Substitutions in a nanobody against the putative translation factor SUA5

A proline in a loop near the target's N-terminus marked this site, its ring offering a small nonpolar surface among polar and charged neighbours. The target was the putative translation factor SUA5 from Betaproteobacteria, possibly just one domain of it, and the binder was a nanobody (VHH). All structures and binding outcomes here were predicted by computer, and none was measured.

Target sequence: MSGSLAAHYAPTTPLRLVAPAQLADVVDALQQAGRRCAVVCRSPLPQAVSPHALRKLPDDPRGYARALYRALRELDHSAADLIVVEDVPVTPSWAAVTDRLRRSAAGAQATGLRDG

Starting nanobody: EVKLVESGGGLVQPGGSLRLSCAASGSSSSLLFMGWYRQTPGKQRDLVADISIKGSTRYGDSVKGRFTISRDNTKNTVYLQMNSLKPEDTAVYYCYGLTLDLSRYWGQGTQVTVSS

The predicted pose of the binder on its target:
């Protein structure tokens, strides 16, 4: 019943997609700037990188898709300033996840505009 | 490019109030944070207050309880209500913005002078 009309979740917390190679640096920069960063990842983070909240999701498309919106909802309630999501592979098997992530990021960016 | 334009500075007696405004224009990128830093001659810029796009606030210790930051996301404008002003609040106040891609922007600064 995640029907075509409302098939995606957009958190109220701003959400940014980040390439896997840049994830640790982006999270570290945000934490050093005193910002509370919530992270969704598949890859482990270096021990020196300590985000405000973290959800590590399964490394397969079906498992990731099943867990994604619950993870985003939980992080949206974590008092984070920003949700940072590690990009998933750009392959056909991940296409549905990629679409969901891009929609979630676009919806979260629009949140500030809805305050009026 | 994001442009930040401050207004509302000036001369005020101790115990008085001022309201600063800062409007952001330019790029369509959302500002993850907007806020205010202040600087006295010979010192580094110190955080006065900032506010996330979601409304989460932070205040410098010396202004907590006296200053209130607020934000109108539909106007891309941040406000600083400064009450119970003291001579030590005298400084140049700089509007600050941080985009989702972590680019930092500063306004030109507005002078606040608290003097009898």
């Amino acid at each position: 019943m995640s029907g075509s009309l409302a098939a995606h979740y957009a958190p109220t917390t701003p959400l940014r997609l980040v390439a896997p190679a840049q994830l640790a640096d982006v999270v570290d920069a945000l934490q050093q700037a005193g910002r509370r960063c919530a992270v969704v990842c598949r890859s482990p983070l270096p021990q020196a990188v300590s985000p405000h909240a973290l959800r590590k999701l399964p490394d397969d498309p079906r498992g990731y898709a099943r867990a994604l919106y619950r993870a985003l909802r939980e992080l949206d309630h974590s008092a984070a300033d920003l949700i940072v999501v590690e990009d998933v592979p750009v392959t056909p098997s991940w296409a549905a996840v990629t679409d969901r992530l891009r929609r979630s990021a676009a919806g979260a960016q629009a949140t500030g505009l809805r305050d009026g | 490019e994001v442009k930040l334009v401050e207004s509302g500075g000036g001369l005020v007696q101790p115990g008085g109030s001022l309201r600063l405004s800062c409007a952001a224009s330019g790029s369509s990128s959302s500002l993850l944070f907007m806020g205010w830093y202040r600087q006295t001659p010979g010192k580094q810029r110190d955080l006065v207050a900032d506010i996330s796009i979601k409304g989460s606030t932070r205040y410098g210790d010396s202004v907590k309880g006296r200053f209130t930051i607020s934000r109108d996301n539909t106007k891309n404008t941040v406000y600083l209500q400064m009450n119970s002003l003291k001579p030590e609040d005298t400084a140049v106040y700089y509007c600050y913005g941080l985009t989702l891609d972590l680019s930092r922007y500063w306004g030109q600064g507005t002078q606040v002078t608290v003097s009898s």

Residues are numbered sequentially along each chain, not by an antibody scheme. In the starting model, the binder's L32 and I53 lay against that proline, target P14. Binder F33 rested on target R35 and D81, and binder D50 formed a salt bridge with R35. CDR2 supplied hydrogen bonds, while L100 and L102 in CDR3 added nonpolar contacts. Each candidate was built on, and compared with, the best design so far.

1. S56A with L100P was predicted to impair binding. In CDR2, S56 had hydrogen-bonded to target R36, while L100 had touched target Q109 and bonded through its backbone to target R16. Alanine lacks a hydroxyl and proline lacks a backbone NH, so either loss might have mattered. The candidate could not be placed reliably, and the starting design stayed.

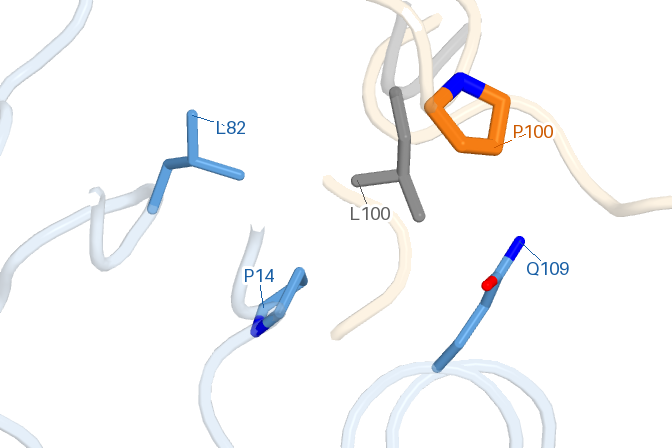
L100P near target P14, L82 and Q109, with the old side chain in gray, the new one in orange and target residues in blue. In every panel, a dashed line is a polar contact in that particular model; the description keeps to bonds found in a majority of the models.

2. L32Y with L100S also ranked worse and was dropped. L32 in CDR1 had packed against target P14 and L82. Tyrosine may have been too bulky there, or serine too small and polar to replace leucine against target Q109, but the model gave no dependable arrangement to examine.

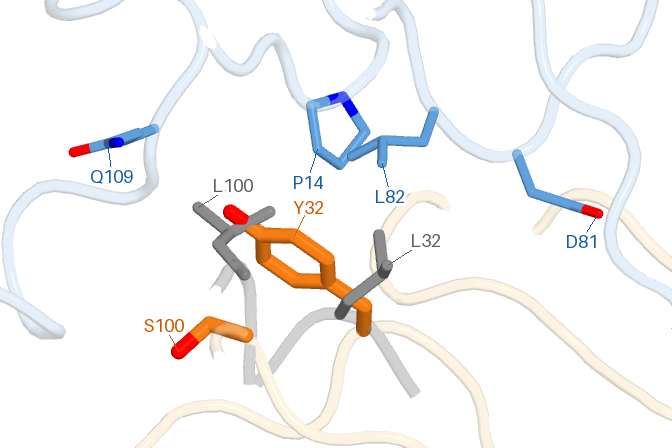
L32Y and L100S with target P14, D81, L82 and Q109.

3. With L32I and S56N, predicted binding was improved, and both were kept. I32 stayed on target P14 but lost L82. N56 hydrogen-bonded to target D81 where serine had bonded to R36, a suitable role for an amide that can donate to a carboxylate. Elsewhere, binder Y96 gained a hydrogen bond to target R35 and L100 settled against target R16, while binder R58 lost its bond to the backbone of target G34. Neither substitution could be credited alone.

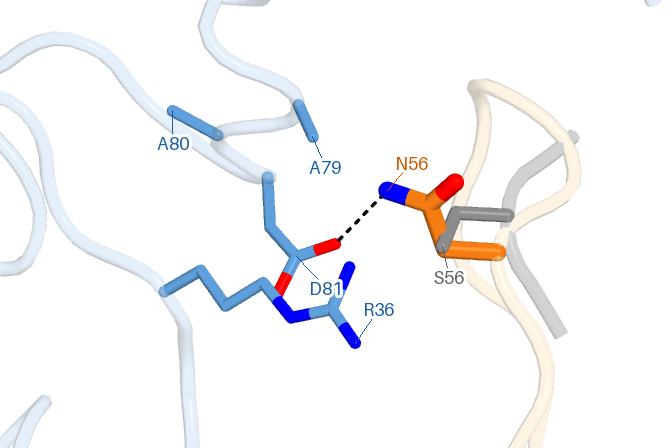
S56N beside target R36, A79, A80 and D81.

4. R58Q had a positive predicted effect and was carried forward. This CDR2 arginine had by now been bonding to the backbone of target A33, with its charge close to target R35. Glutamine preserved the bond without the charge, which probably relieved repulsion. Binder N56 also came to pack against target R36 and D81, although binder K54 lost its packing on target T13 and a bond to the backbone of D76.

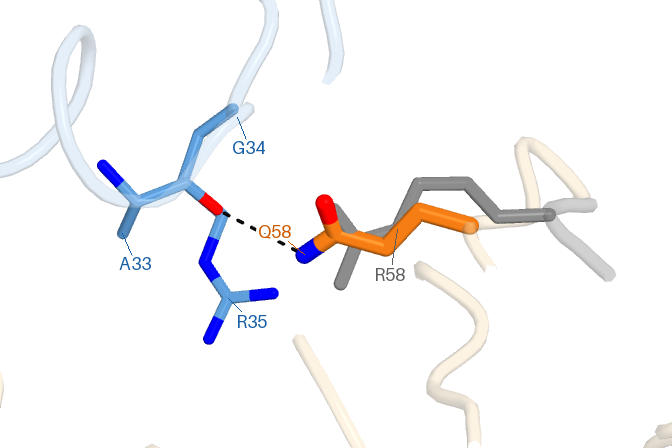
R58Q beside target A33, G34 and R35.

5. S30E with L102P ranked far worse and was rejected, with no reliable complex to inspect. S30 in CDR1 had only grazed target L113, and L102 had lain loosely near target R16, V26 and L30. With so little direct contact to lose, the cause may have been proline distorting CDR3 or the new charge sitting poorly near L113.

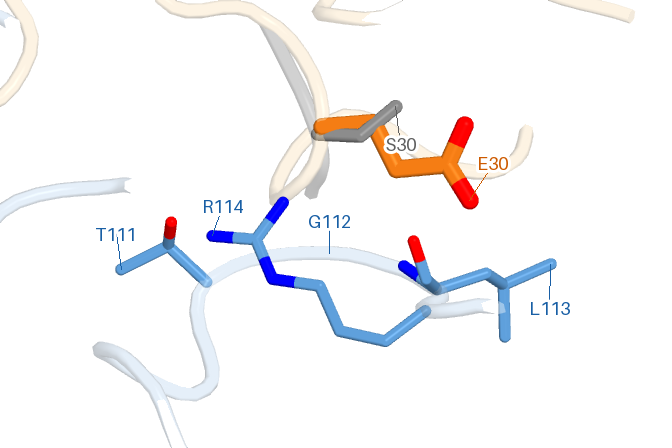
S30E near target G112, L113 and R114, with the variant laid onto the earlier design's pose.

6. L98Y reduced predicted binding and was not kept. The CDR3 leucine had scarcely reached target R35, whereas tyrosine packed on target L30, and binder L102 gained contact with target V26. However, binder N56 lost its packing against target R36 and D81. The larger ring may have won contact on one side by shifting the binder on the other.

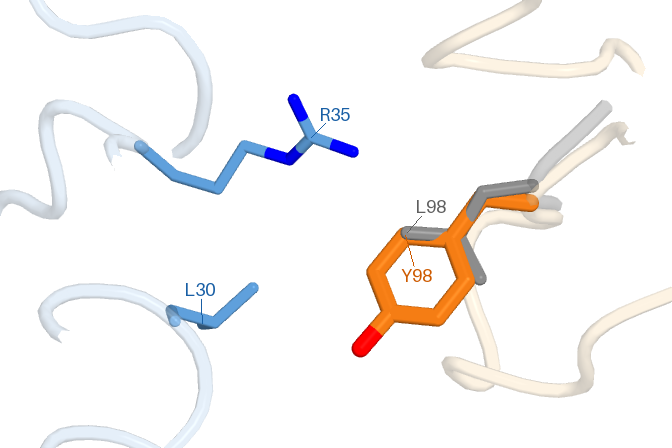
L98Y with target L30 and R35.

7. L100R with L102A was predicted to impair binding severely and was discarded. L100 had packed on target L15 and R16 while bonding to R16 through its backbone. Arginine would bring a like charge toward R16, and alanine would shorten the binder's reach toward target V26 and L30. No trustworthy placement emerged to test either explanation.

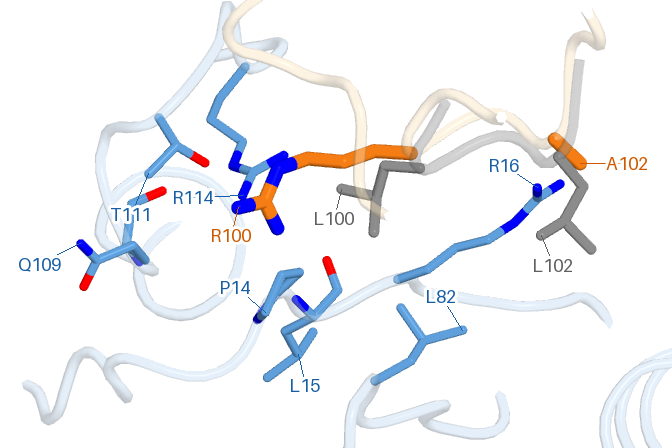
L100R and L102A near target P14, L15, R16 and Q109, with the variant laid onto the earlier design's pose.

8. S30R with I32V left predicted binding essentially unchanged. R30 packed on target Q109, where serine had merely brushed L113, and the smaller V32 maintained contact with target P14. Both seemed tolerable, although opposing effects could have cancelled. The best design so far remained candidate 4.

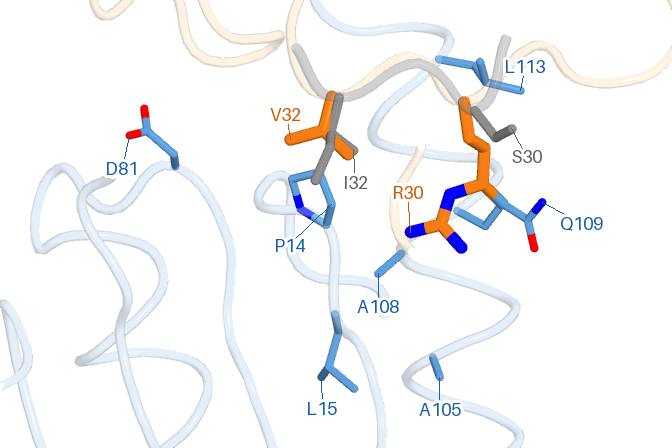
S30R and I32V with target P14, Q109 and L113.

9. With S30R and N56S, the modelled interface deteriorated sharply, and neither was retained. R30 now packed on target L113 and D115 and formed a salt bridge with the latter. Serine at 56, however, gave up asparagine's hydrogen bonds to target D81 and the A79 backbone, and hardly touched R36 or D81. Since S30R had been tolerated in candidate 8, losing asparagine was the likelier cause.

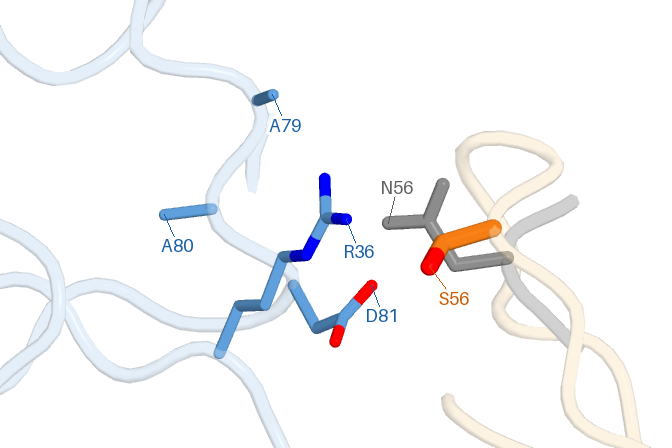
N56S beside target R36, A79, A80 and D81.

10. L100Y alone had a strongly negative predicted effect and was rejected. Tyrosine lay against target P14 and Q109, abandoning leucine's packing on L15 and R16 and the backbone bond to R16. Binder K54 regained contact with target T13, but that did not compensate. The ring apparently could not fit where leucine had sat along the target strand.

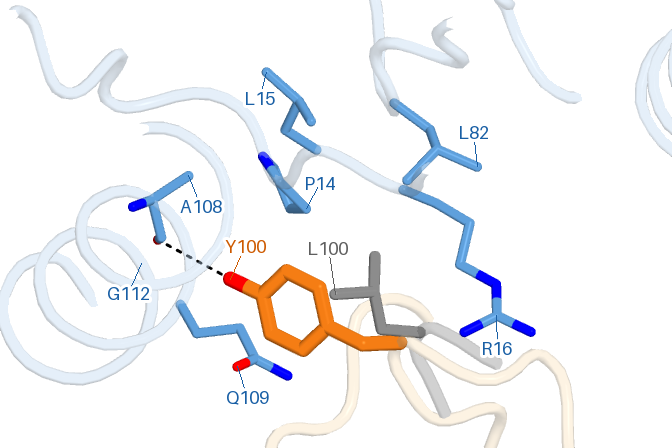
L100Y among target P14, L15, R16 and Q109.

11. S29Q, I32L and L100Y together ranked far worse and were set aside. S29 in CDR1 had been only marginally in touch with target L113, and I32L restored the starting residue beside target P14. The complex could not be modelled with confidence. L100Y had been damaging by itself and could account for the result, so little was learned about the other two.

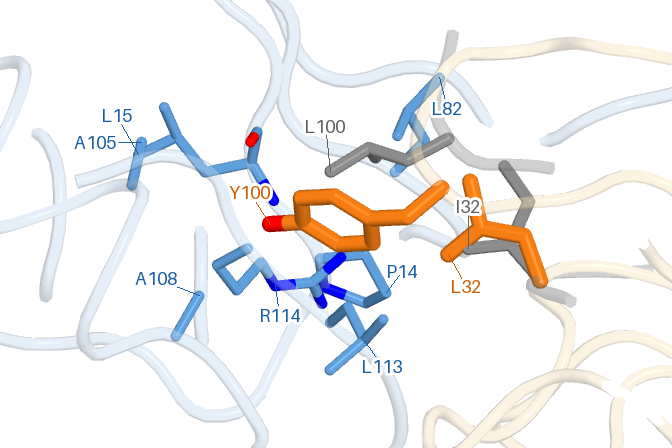
L100Y and I32L near target P14, L15 and L82, with the variant laid onto the earlier design's pose.

12. L100H greatly reduced predicted binding and was not adopted. The model found no convincing position for the binder once the leucine on target L15 and R16 was replaced. Histidine is smaller than tyrosine but also flat and partly polar, which suggested that this spot preferred an aliphatic shape.

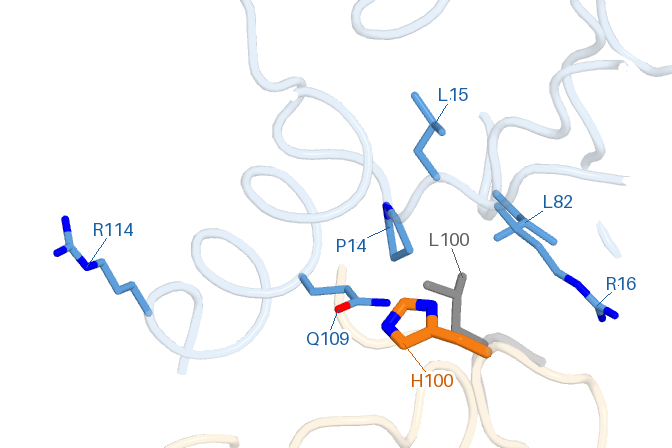
L100H near target P14, L15, R16 and L82.

13. S29Y, F33K and K54Y made the modelled interface deteriorate greatly, and all were dropped. Binder F33 had covered target R35 and D81, and binder K54 had hydrogen-bonded to target T13. Lysine at 33 would trade a broad ring for a positive charge near R35, while tyrosines at 29 and 54 added bulk. With no credible arrangement, the blame could not be divided.

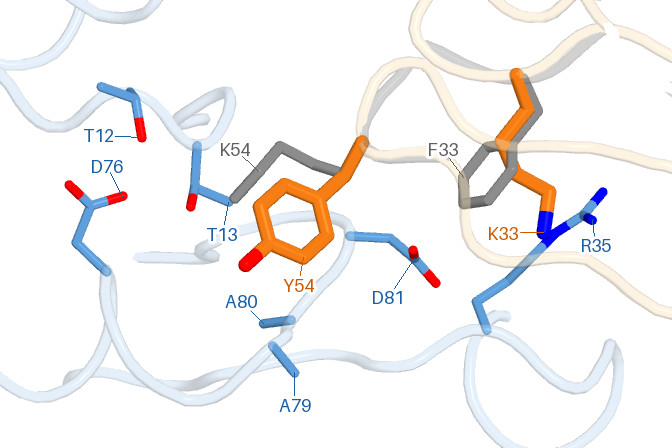
K54Y and F33K near target T13, R35, D76 and D81, with the variant laid onto the earlier design's pose.

14. For S29G, F33Y and L100K, the predicted effect was strongly negative, and the best design so far stood. G29 made no lasting contact, while Y33 preserved the packing on target R35 and D81 and added a hydrogen bond to D81. K100 touched target L15 and Q109 and bonded to the L15 backbone, but lost R16. Binder Q58 also lost its bond to target A33. Earlier results made L100K a plausible culprit, though it was not isolated.

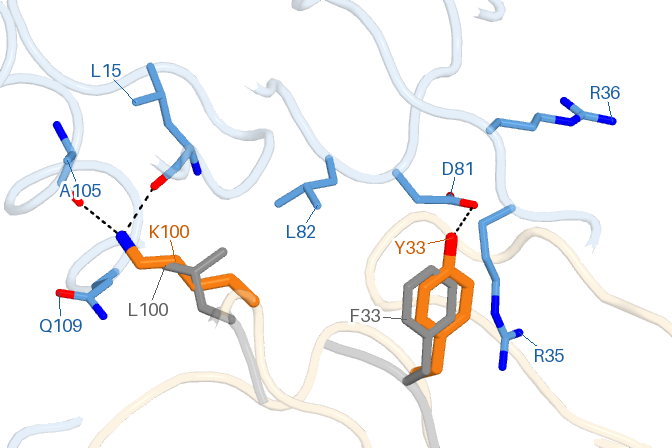
L100K and F33Y with target L15, R35, D81 and Q109.

15. S29R, S30Y and I32V were predicted to improve binding, and all three were carried forward. R29 had no stable target contact, and V32 stayed on target P14. Y30 spread across target P14, Q109 and L113, covering surface that serine had hardly reached. Binder K54 gained a hydrogen bond to target T12, packing on T13 and a salt bridge with D76. The contacts pointed to tyrosine as the main contributor, but it was never tested alone.

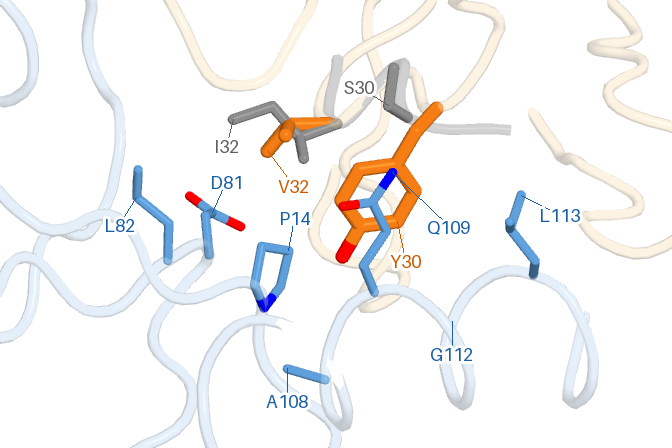
S30Y and I32V with target P14, Q109, G112 and L113.

16. L100R with L102M ranked worse and was not kept. M102 packed on target L30 as leucine had. R100 exchanged leucine's packing on target L15 and R16 for hydrogen bonds involving L15, R16 and A105, plus a salt bridge with target D115. Meanwhile binder Y30 and K54 both lost contact with target P14, and K54 with T13. The new polar links seemed not to repay the lost packing.

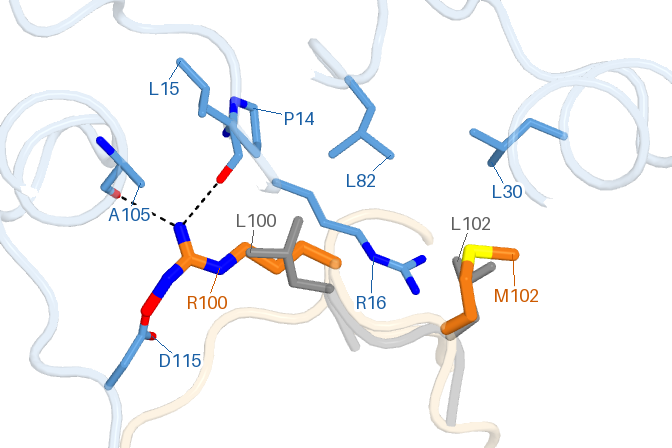
L100R and L102M with target L15, R16, L30, A105 and D115.

17. Predicted binding was much reduced by V32N with Q58I, and both were rejected. Asparagine put a polar group where valine had met target P14, while isoleucine removed the amide available to bond with the backbone of target A33. Either mismatch could have been responsible, as the binder's placement was too uncertain to read.

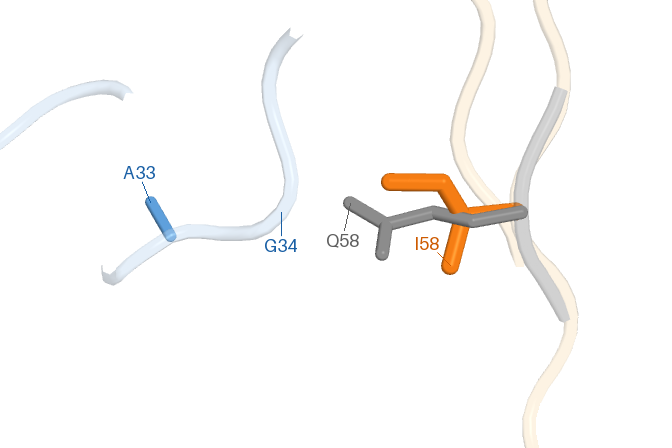
Q58I near target A33 and G34, with the variant laid onto the earlier design's pose.

18. With V32I and L98I, the modelled interface improved, and both were kept. The extra carbon of I32 reached target L82 while preserving contact with P14. I98, like leucine, only skimmed target R35. Binder Y96 lost its hydrogen bond to R35, and binder R104 came close to that like charge. Fuller packing at position 32 may have outweighed these costs, although an indirect effect of I98 remained possible.

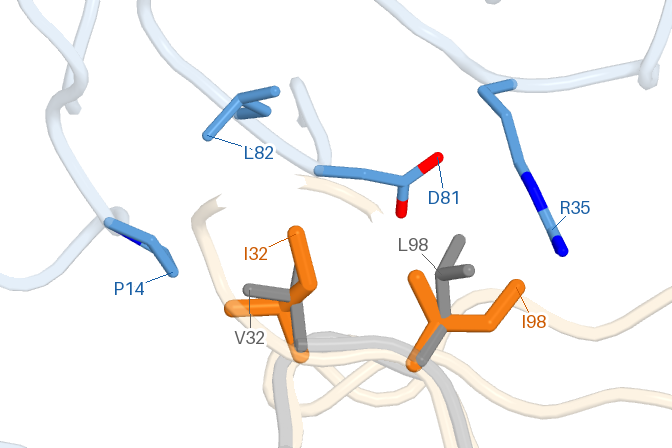
V32I and L98I with target P14, R35, D81 and L82.

Candidate 18 was the best design overall. It carried S29R, S30Y, L32I, S56N, R58Q and L98I, ranked far better than the start, and had a confidently predicted interface.

Final nanobody: EVKLVESGGGLVQPGGSLRLSCAASGSSRYLIFMGWYRQTPGKQRDLVADISIKGNTQYGDSVKGRFTISRDNTKNTVYLQMNSLKPEDTAVYYCYGITLDLSRYWGQGTQVTVSS

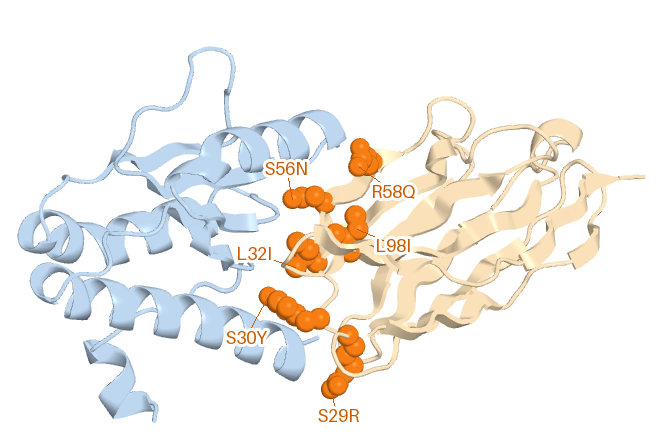
The whole final complex, with the target in pale blue, the binder in pale orange and side chains that differ from the start as orange spheres.

For this target, the predictions favored nonpolar cover around P14. The binder supplied it with isoleucines at 32 and 53 and a tyrosine at 30 that extended to target Q109, G112 and L113. They also favored leucine at binder position 100, against target L15 and R16, since every candidate that replaced it ranked worse. Binder L102 added packing on target L30.

Along the polar part of the site, the favored design held F33 against target R35 and D81, D50 paired with R35, and K54 engaged with target T12, T13 and D76, though none of these was tested singly. Neutral amides suited binder positions 56 and 58, with asparagine bonding to target D81 and the A79 backbone, and glutamine to the A33 backbone.

The predictions argued against rings at binder position 100, tyrosine at 98 and arginine at 58 near target R35. Less directly, they disfavored positive charge at 100, polar residues at 32, serine at 56 and proline in CDR3. New salt bridges did not rescue candidates that gave up established packing or hydrogen bonds.